# Nanobody mutants against an AraC-type helix-turn-helix protein

A glutamate stands out on this site, carrying a negative charge on a helix it shares with exposed leucine and isoleucine side chains. The target is a bacterial AraC-type helix-turn-helix protein, possibly just one domain of it, and the binder was a 122-residue nanobody. Every structure and outcome below was computed, and none was checked by experiment.

Target: MSASSFHKHFRAVTSLSPLQFQKQLRLIEARRLMLAAGNTASSAAFAVGYESVPQFTREYRRMFGLPPARDMEAAKEKVRAAA

Starting nanobody: QVQLQESGGGLVQAGGSLRLSCAASGNISGIVMMGWYRQAPGKEREFVAGILSDGYTYYADSVKGRFTISRDNAKNTVYLQMNSLKPEDTAVYYCAVIRRVSSSPLDFLVYWGQGTQVTVSS

Backbone model:
């Protein structure tokens, strides 16, 4: 067992809410799918395990500050502004 | 295997500033997020700030406007600039790295630093 693997397991068990952390991972992955793979918000939400697009949108906004469509539009604006 | 080296913690008076750093080494391919969490005595570890592989930054509400996360891609190092510090910011701060390990959805490994103490006196 590597030291890195031991530290991950020990800390995850003792100090971090698994549910909150899992939610962050799902939302990070959904954002990548929309940016890199071209997924719609709905298809990204389902790909990471949401059964409700409205719930996904609320949680996405809470974490990233913008709903998914607005976040993708903001990413396009940054590309245009840099050109 | 990813190794994380944290630095920059310490004791500071309220209103002061500190800058944390965390350098990632080893197998750094597939990093999708680098960030900071913190844990005060008797509390759950909570999210502070994160930076995604495309440079997108996001923050816990309690630190927005006061903390800034940034990254030096050449060094695989993330920084947390902490301004206007409050006694409530007192905690052990942990660097976290999330690395994608396959094309399967949600196939991540999470790596944690050893933690660095930040103490804000009133």
């Amino acid at each position: 067992m590597s030291a890195s693997s031991f530290h991950k397991h020990f800390r995850a068990v003792t100090s971090l809410s698994p549910l909150q952390f899992q939610k962050q991972l799902r939302l990070i992955e959904a954002r990548r799918l929309m940016l890199a793979a071209g997924n719609t918000a709905s298809s990204a939400a389902f790909a990471v395990g949401y059964e409700s697009v409205p719930q996904f949108t609320r949680e996405y906004r809470r974490m990233f500050g913008l709903p998914p469509a607005r976040d993708m539009e903001a990413a396009k604006e940054k590309v245009r502004a840099a050109a | 295997q990813v190794q994380l080296q944290e630095s920059g913690g310490g004791l500071v008076q309220a209103g002061g500033s500190l800058r944390l750093s965390c350098a990632a080494s080893g197998n750094i391919s597939g990093i999708v997020m680098m960030g900071w969490y913190r844990q005060a005595p008797g509390k759950e570890r909570e999210f502070v700030a994160g930076i995604l592989s495309d440079g997108y930054t996001y923050y816990a509400d309690s630190v927005k406007g006061r903390f800034t996360i940034s990254r030096d891609n050449a060094k695989n190092t993330v920084y947390l600039q902490m301004n206007s510090l409050k006694p409530e910011d007192t905690a052990v701060y942990y660097c976290a790295v999330i690395r994608r390990v396959s094309s399967s959805p949600l196939d991540f490994l999470v790596y944690w630093g050893q933690g660095t103490q930040v103490t804000v006196s009133s």

Numbering runs sequentially along each chain and follows no antibody scheme. The glutamate, target E29, initially lay against the nanobody's CDR3, as did target L25, R26 and R32. CDR2 covered target I28, R31, M63 and F64, while the framework met target S15, L16, F21 and Q24.

All mutations were in the nanobody. Each mutant was built on and compared with the parent, the best design up to that point, and its mutations were kept only if it became the new parent.

## 1. P105I and L109K

In CDR3, P105 only grazed target E29 and A47, and L109 only grazed target K8. With isoleucine and lysine in their places, predicted affinity was higher, and this mutant became the parent.

I105 packed against target E29 and L33, while K109 made no lasting contact. The isoleucine may have reached nonpolar surface that proline could not, but neither mutation was tested alone.

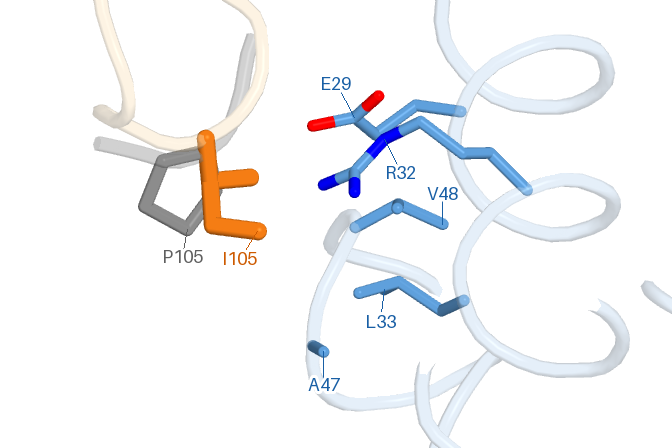
P105I, with the old side chain in gray, the new one in orange, and target E29, R32, L33, A47 and V48 in blue. Throughout, dashed lines are the polar contacts of just the one model drawn; the description keeps to bonds found in a majority of the models.

## 2. L106V

L106 in CDR3 lay against target L25, R26 and E29, and its backbone hydrogen-bonded to E29. Shortening it to valine was expected to hurt badly.

The mutant could not be placed on the target with confidence. Valine is shorter than leucine and branches next to the backbone, so it probably could not fill the same space.

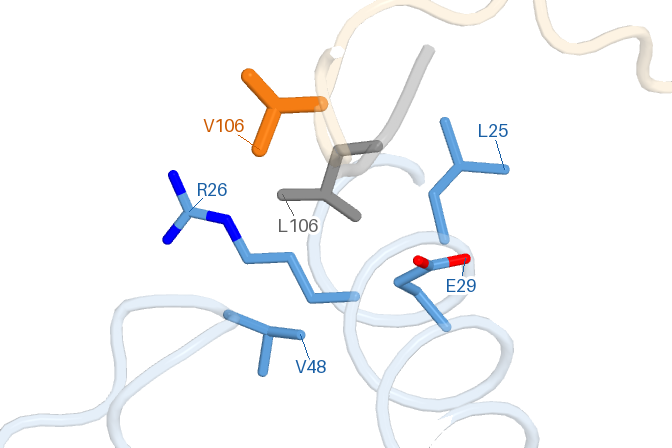
L106V beside target L25, R26, E29 and V48.

## 3. L52H

Histidine replaced L52, a CDR2 residue nestled against target I28, R31 and F64. The result was a much poorer predicted binder.

No reliable binding geometry emerged. A polar ring likely suited this spot less well than leucine, since it is lined by hydrophobic side chains and the aliphatic stem of an arginine.

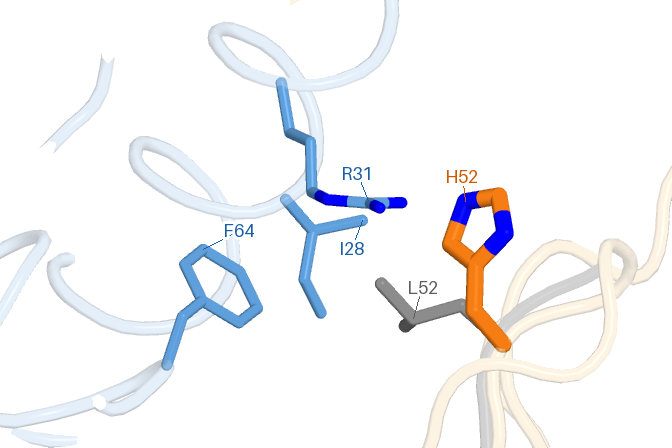
L52H laid onto the parent's pose, with target I28, R31 and F64.

## 4. R100S and F108I

Both mutations fell in CDR3. R100 formed a salt bridge with target E29 and rested on target R32 despite their like charges, while F108 covered target L25 and E29. Predicted affinity dropped sharply.

The complex was too uncertain to interpret. A charge pair and an aromatic ring had been removed together, and either loss could have been responsible.

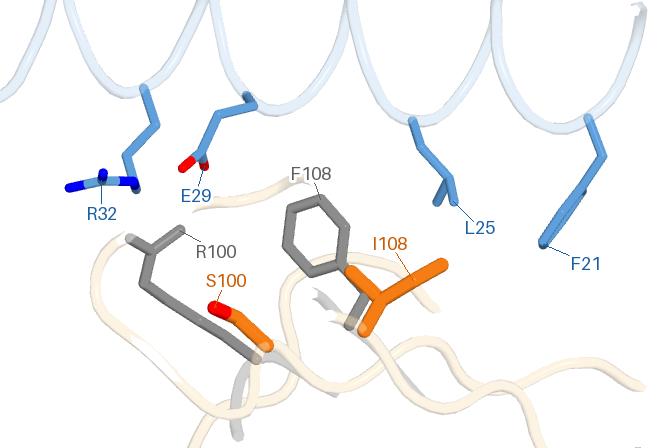
R100S and F108I laid onto the parent's pose, with target F21, L25, E29 and R32.

## 5. S104Y

S104 in CDR3 just brushed target E29. Exchanging it for tyrosine left predicted affinity essentially unchanged, and the parent stayed.

Y104 made the same marginal contact. The position probably lay too far toward the edge of the interface for extra bulk to matter.

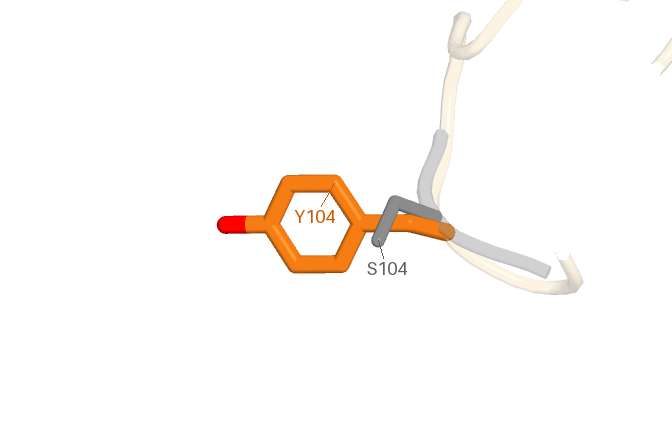
S104Y, with no target residue near enough to be drawn.

## 6. F108Y

This mutation added a hydroxyl to the CDR3 ring that covered target L25 and E29. It was expected to help, and the mutant took over as parent.

Y108 kept that packing and gained a hydrogen bond to E29, while the binder's R100 lost its salt bridge to the same glutamate. Tyrosine plausibly suited the mixed surface, offering a ring to the leucine and a donor to the carboxylate.

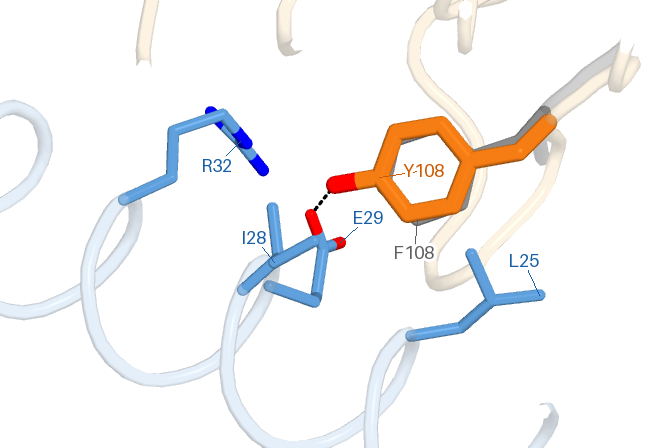
F108Y next to target L25, I28, E29 and R32.

## 7. Y58N

Y58 in CDR2 rested on target M63 and F64. The asparagine mutant was a far poorer predicted binder.

Its position on the target was uncertain. Methionine and phenylalanine make good partners for an aromatic ring, and a short polar amide probably left them uncovered.

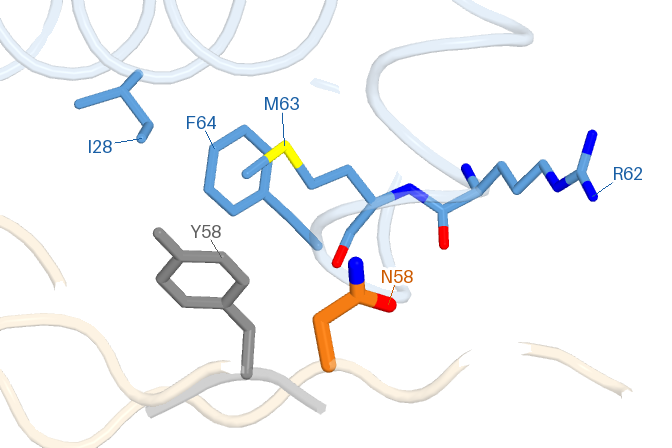
Y58N near target I28, R62, M63 and F64.

## 8. I105Y

In the current parent, I105 of CDR3 touched target E29 and A47. Enlarging it to tyrosine made predicted affinity much lower.

Y105 found no stable contact. Elsewhere, binder L106 came away from target L25 and R26, and binder Y56 from target L66. The ring may have been too bulky for this position, unsettling the adjacent leucine.

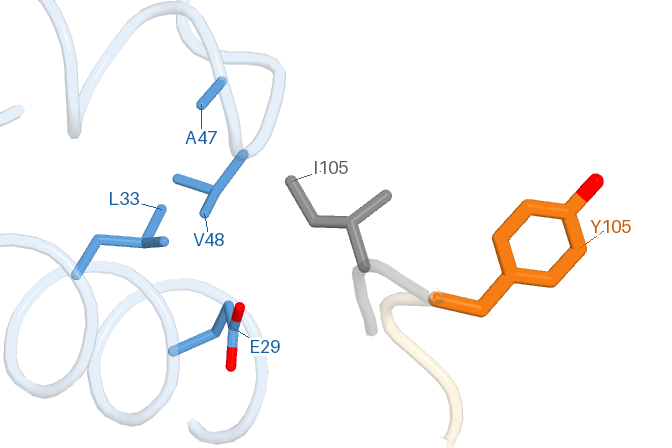
I105Y with target E29, L33, A47 and V48.

## 9. Y56N and Y59W

In CDR2, Y56 lay across target R31, F64 and L66 and hydrogen-bonded to the F64 backbone, whereas Y59 hardly reached target M63. Changing them to asparagine and tryptophan was expected to hurt.

N56 touched only R31, and W59 had no consistent partner. Lost coverage of F64 and L66 was the likelier cause, although the tryptophan's share could not be separated.

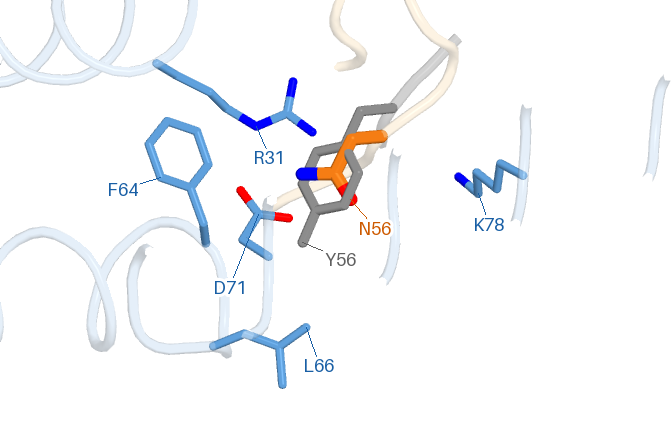
Y56N with target R31, F64, L66, D71 and K78.

## 10. Y56Q and Y108A

Here glutamine replaced Y56, the CDR2 ring on target R31, F64 and L66, and alanine replaced Y108, the CDR3 ring on target L25 and E29. This made a poorer predicted binder.

Q56 hydrogen-bonded to R31 and still packed on R31 and F64, but missed L66. A108 made no persistent contact. Binder M33 lost its packing on target I28, and binder Y37 its packing on target F21 and Q24. Meanwhile, binder R100 regained its salt bridge to E29 and binder I105 reached L25, which may have cushioned the loss of the rings.

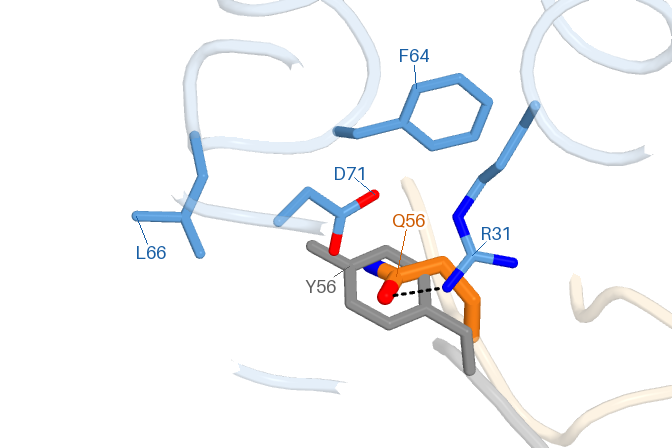
Y56Q with target R31, F64, L66 and D71.

## 11. Y108T

Y108, which packed on target L25 and E29 and hydrogen-bonded to the latter, was changed to threonine. Predicted affinity fell steeply.

No dependable pose was found. Threonine has a hydroxyl too, but probably lacked the reach to deliver it to E29. The contacts did not explain why it fared worse than the double mutant containing alanine.

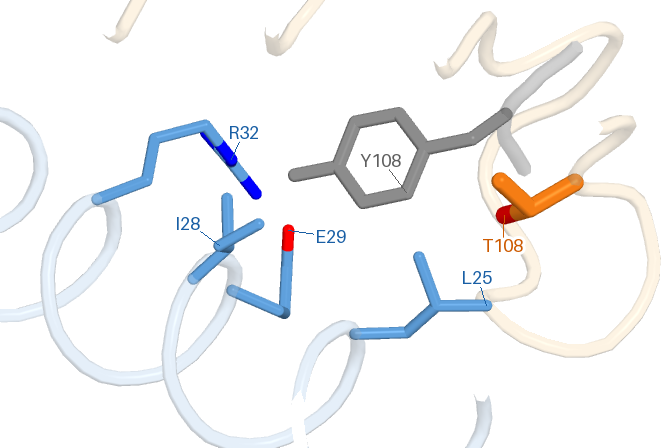
Y108T beside target L25, I28, E29 and R32.

## 12. Y56F

This mutation removed the hydroxyl from Y56, the CDR2 residue that covered target R31, F64 and L66 and hydrogen-bonded to the F64 backbone. The mutant was a better predicted binder and became the parent.

F56 retained the packing without the hydrogen bond, and binder W112 lost a contact with target T14. Together with the asparagine and glutamine mutants, this suggested that the ring was what mattered. The hydroxyl may have cost more to strip of water than its bond repaid.

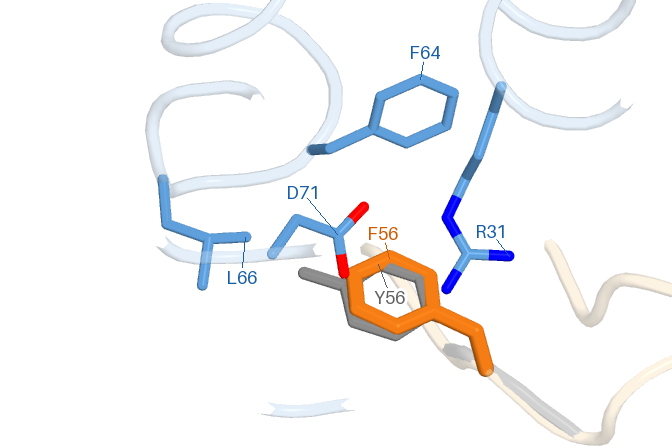
Y56F with target R31, F64, L66 and D71.

## 13. L52K and I98L

Lysine replaced L52, which sat against target I28, R31 and F64, and leucine replaced I98, a CDR3 residue on target L25. The pair was expected to hurt severely.

The prediction gave no trustworthy arrangement of the chains. Lysine would put a positive charge beside R31 in a largely nonpolar spot, and histidine had also fared poorly there. That made L52K the stronger suspect, but I98L was never tested alone.

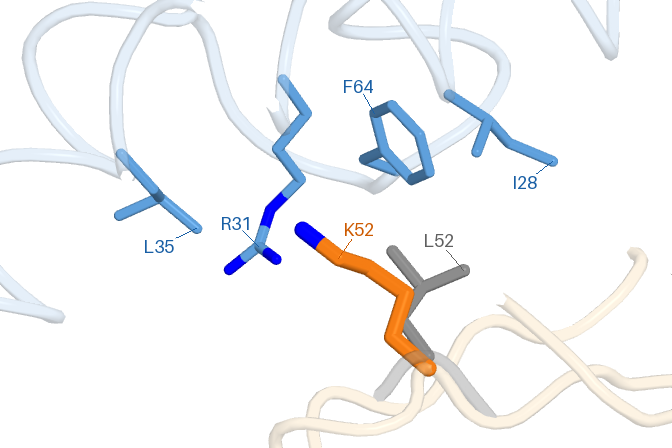
L52K laid onto the parent's pose, with target I28, R31, L35 and F64.

## 14. M33Y and L106K

M33 in CDR1 touched target I28, and L106 in CDR3 engaged target L25, R26 and E29. With tyrosine and lysine at these positions, predicted affinity was far lower.

Y33 still met I28, but K106 held no contact, even with E29 nearby. Binder I98 picked up target F21, while binder I105 left target A47 and binder R45 lost its backbone hydrogen bond to target S15. As with valine, losing leucine's fit was the likely problem, though M33Y may have contributed.

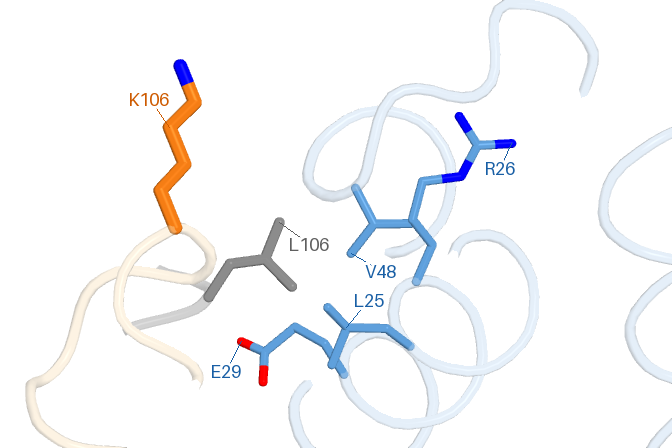
L106K with target L25, R26, E29 and V48.

## 15. Y108T

Threonine again replaced the Y108 that lay on target L25 and E29, now in the parent carrying F56. It gave a much poorer predicted binder.

T108 touched L25 but not E29. Binder R100 returned to its salt bridge with E29 and left target R32. Binder I105 lost target A47, and binder E44 lost a salt bridge to target R11. The restored charge pair apparently could not make up for the tyrosine.

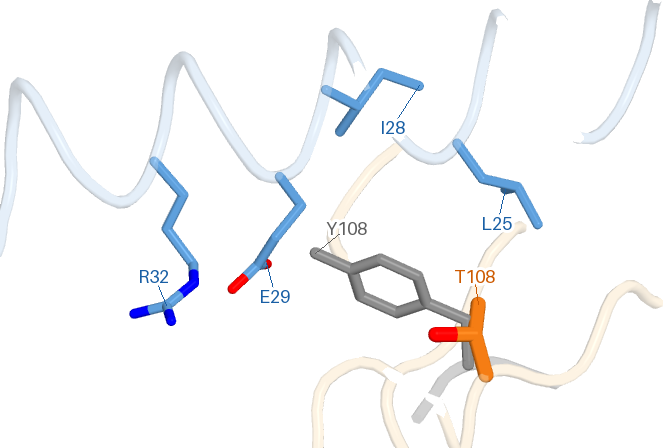
Y108T in the F56 background, with target L25, I28, E29 and R32.

## 16. I105T and Y108R

In CDR3, threonine replaced I105, which met target E29 and A47, and arginine replaced Y108, which met target L25 and E29. Predicted affinity declined greatly.

The mutant had no convincing placement. Arginine could in principle pair with E29, but it would also add positive charge near target R32, and both mutations gave up nonpolar surface. Their separate effects remained unknown.

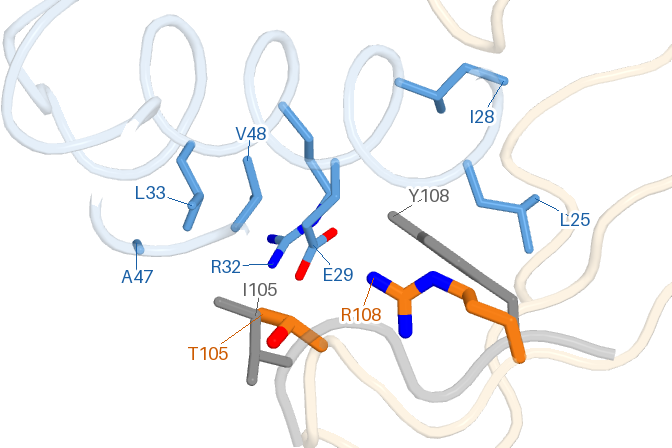
I105T and Y108R laid onto the parent's pose, with target L25, I28, E29, R32, L33, A47 and V48.

## 17. Y58G

Glycine removed the side chain of Y58, the CDR2 ring on target M63 and F64. This was expected to hurt a great deal.

G58 made no regular contact, and the nanobody shifted on the target. Binder M33 lost target I28, binder E44 its salt bridge to target R11, and binder R45 its backbone hydrogen bond to target S15. With the asparagine result, this suggested that the ring helped hold the whole pose.

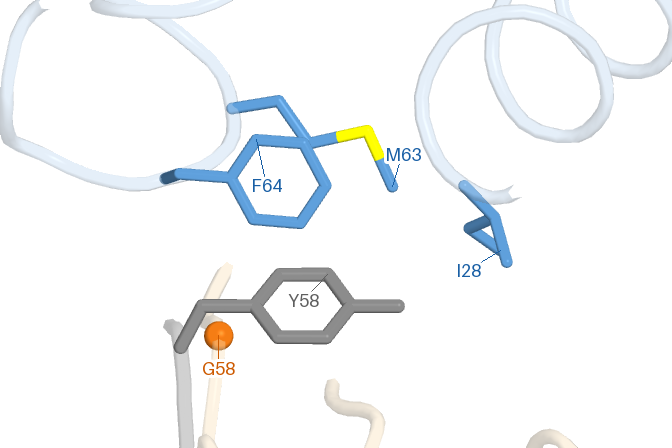
Y58G near target I28, M63 and F64.

## The best design

The best design was mutant 12, carrying Y56F, P105I, F108Y and L109K. It was a far better predicted binder than the starting nanobody, with a confidently modelled interface.

Final nanobody: QVQLQESGGGLVQAGGSLRLSCAASGNISGIVMMGWYRQAPGKEREFVAGILSDGFTYYADSVKGRFTISRDNAKNTVYLQMNSLKPEDTAVYYCAVIRRVSSSILDYKVYWGQGTQVTVSS

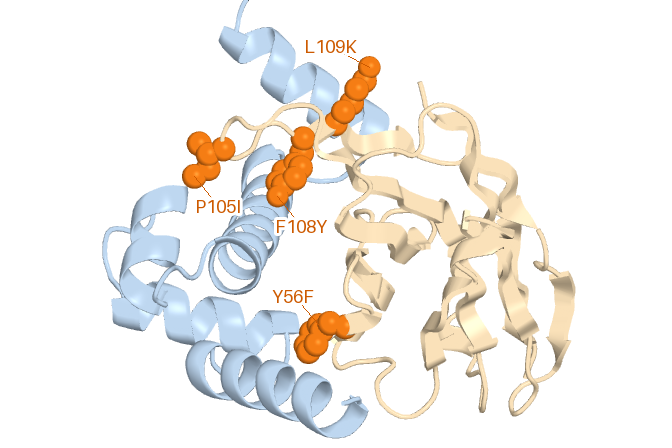
The final complex, with the target in pale blue, the nanobody in pale orange and the side chains that differ from the start as orange spheres.

## What this target wants from a binder

Around target L25 and E29, the predictions favored nonpolar packing combined with hydrogen bonds to the glutamate. That meant tyrosine at binder position 108, leucine at 106 and, less certainly, isoleucine at 105. A salt bridge from binder R100 to E29 was not required.

On the patch formed by target I28, R31, M63, F64 and L66, they favored leucine at binder position 52, phenylalanine at 56 and tyrosine at 58. Binder D54 paired with R31, and framework residues Y37, R45 and W112 covered target L16, but none of these was varied.

The predictions argued against polar or charged replacements at 52, small side chains at 58, and giving up the ring at 56 or 108. They also disfavored valine or lysine at 106 and a bulky ring at 105. Some of those judgments rested on double mutants, so they were less secure than the single changes.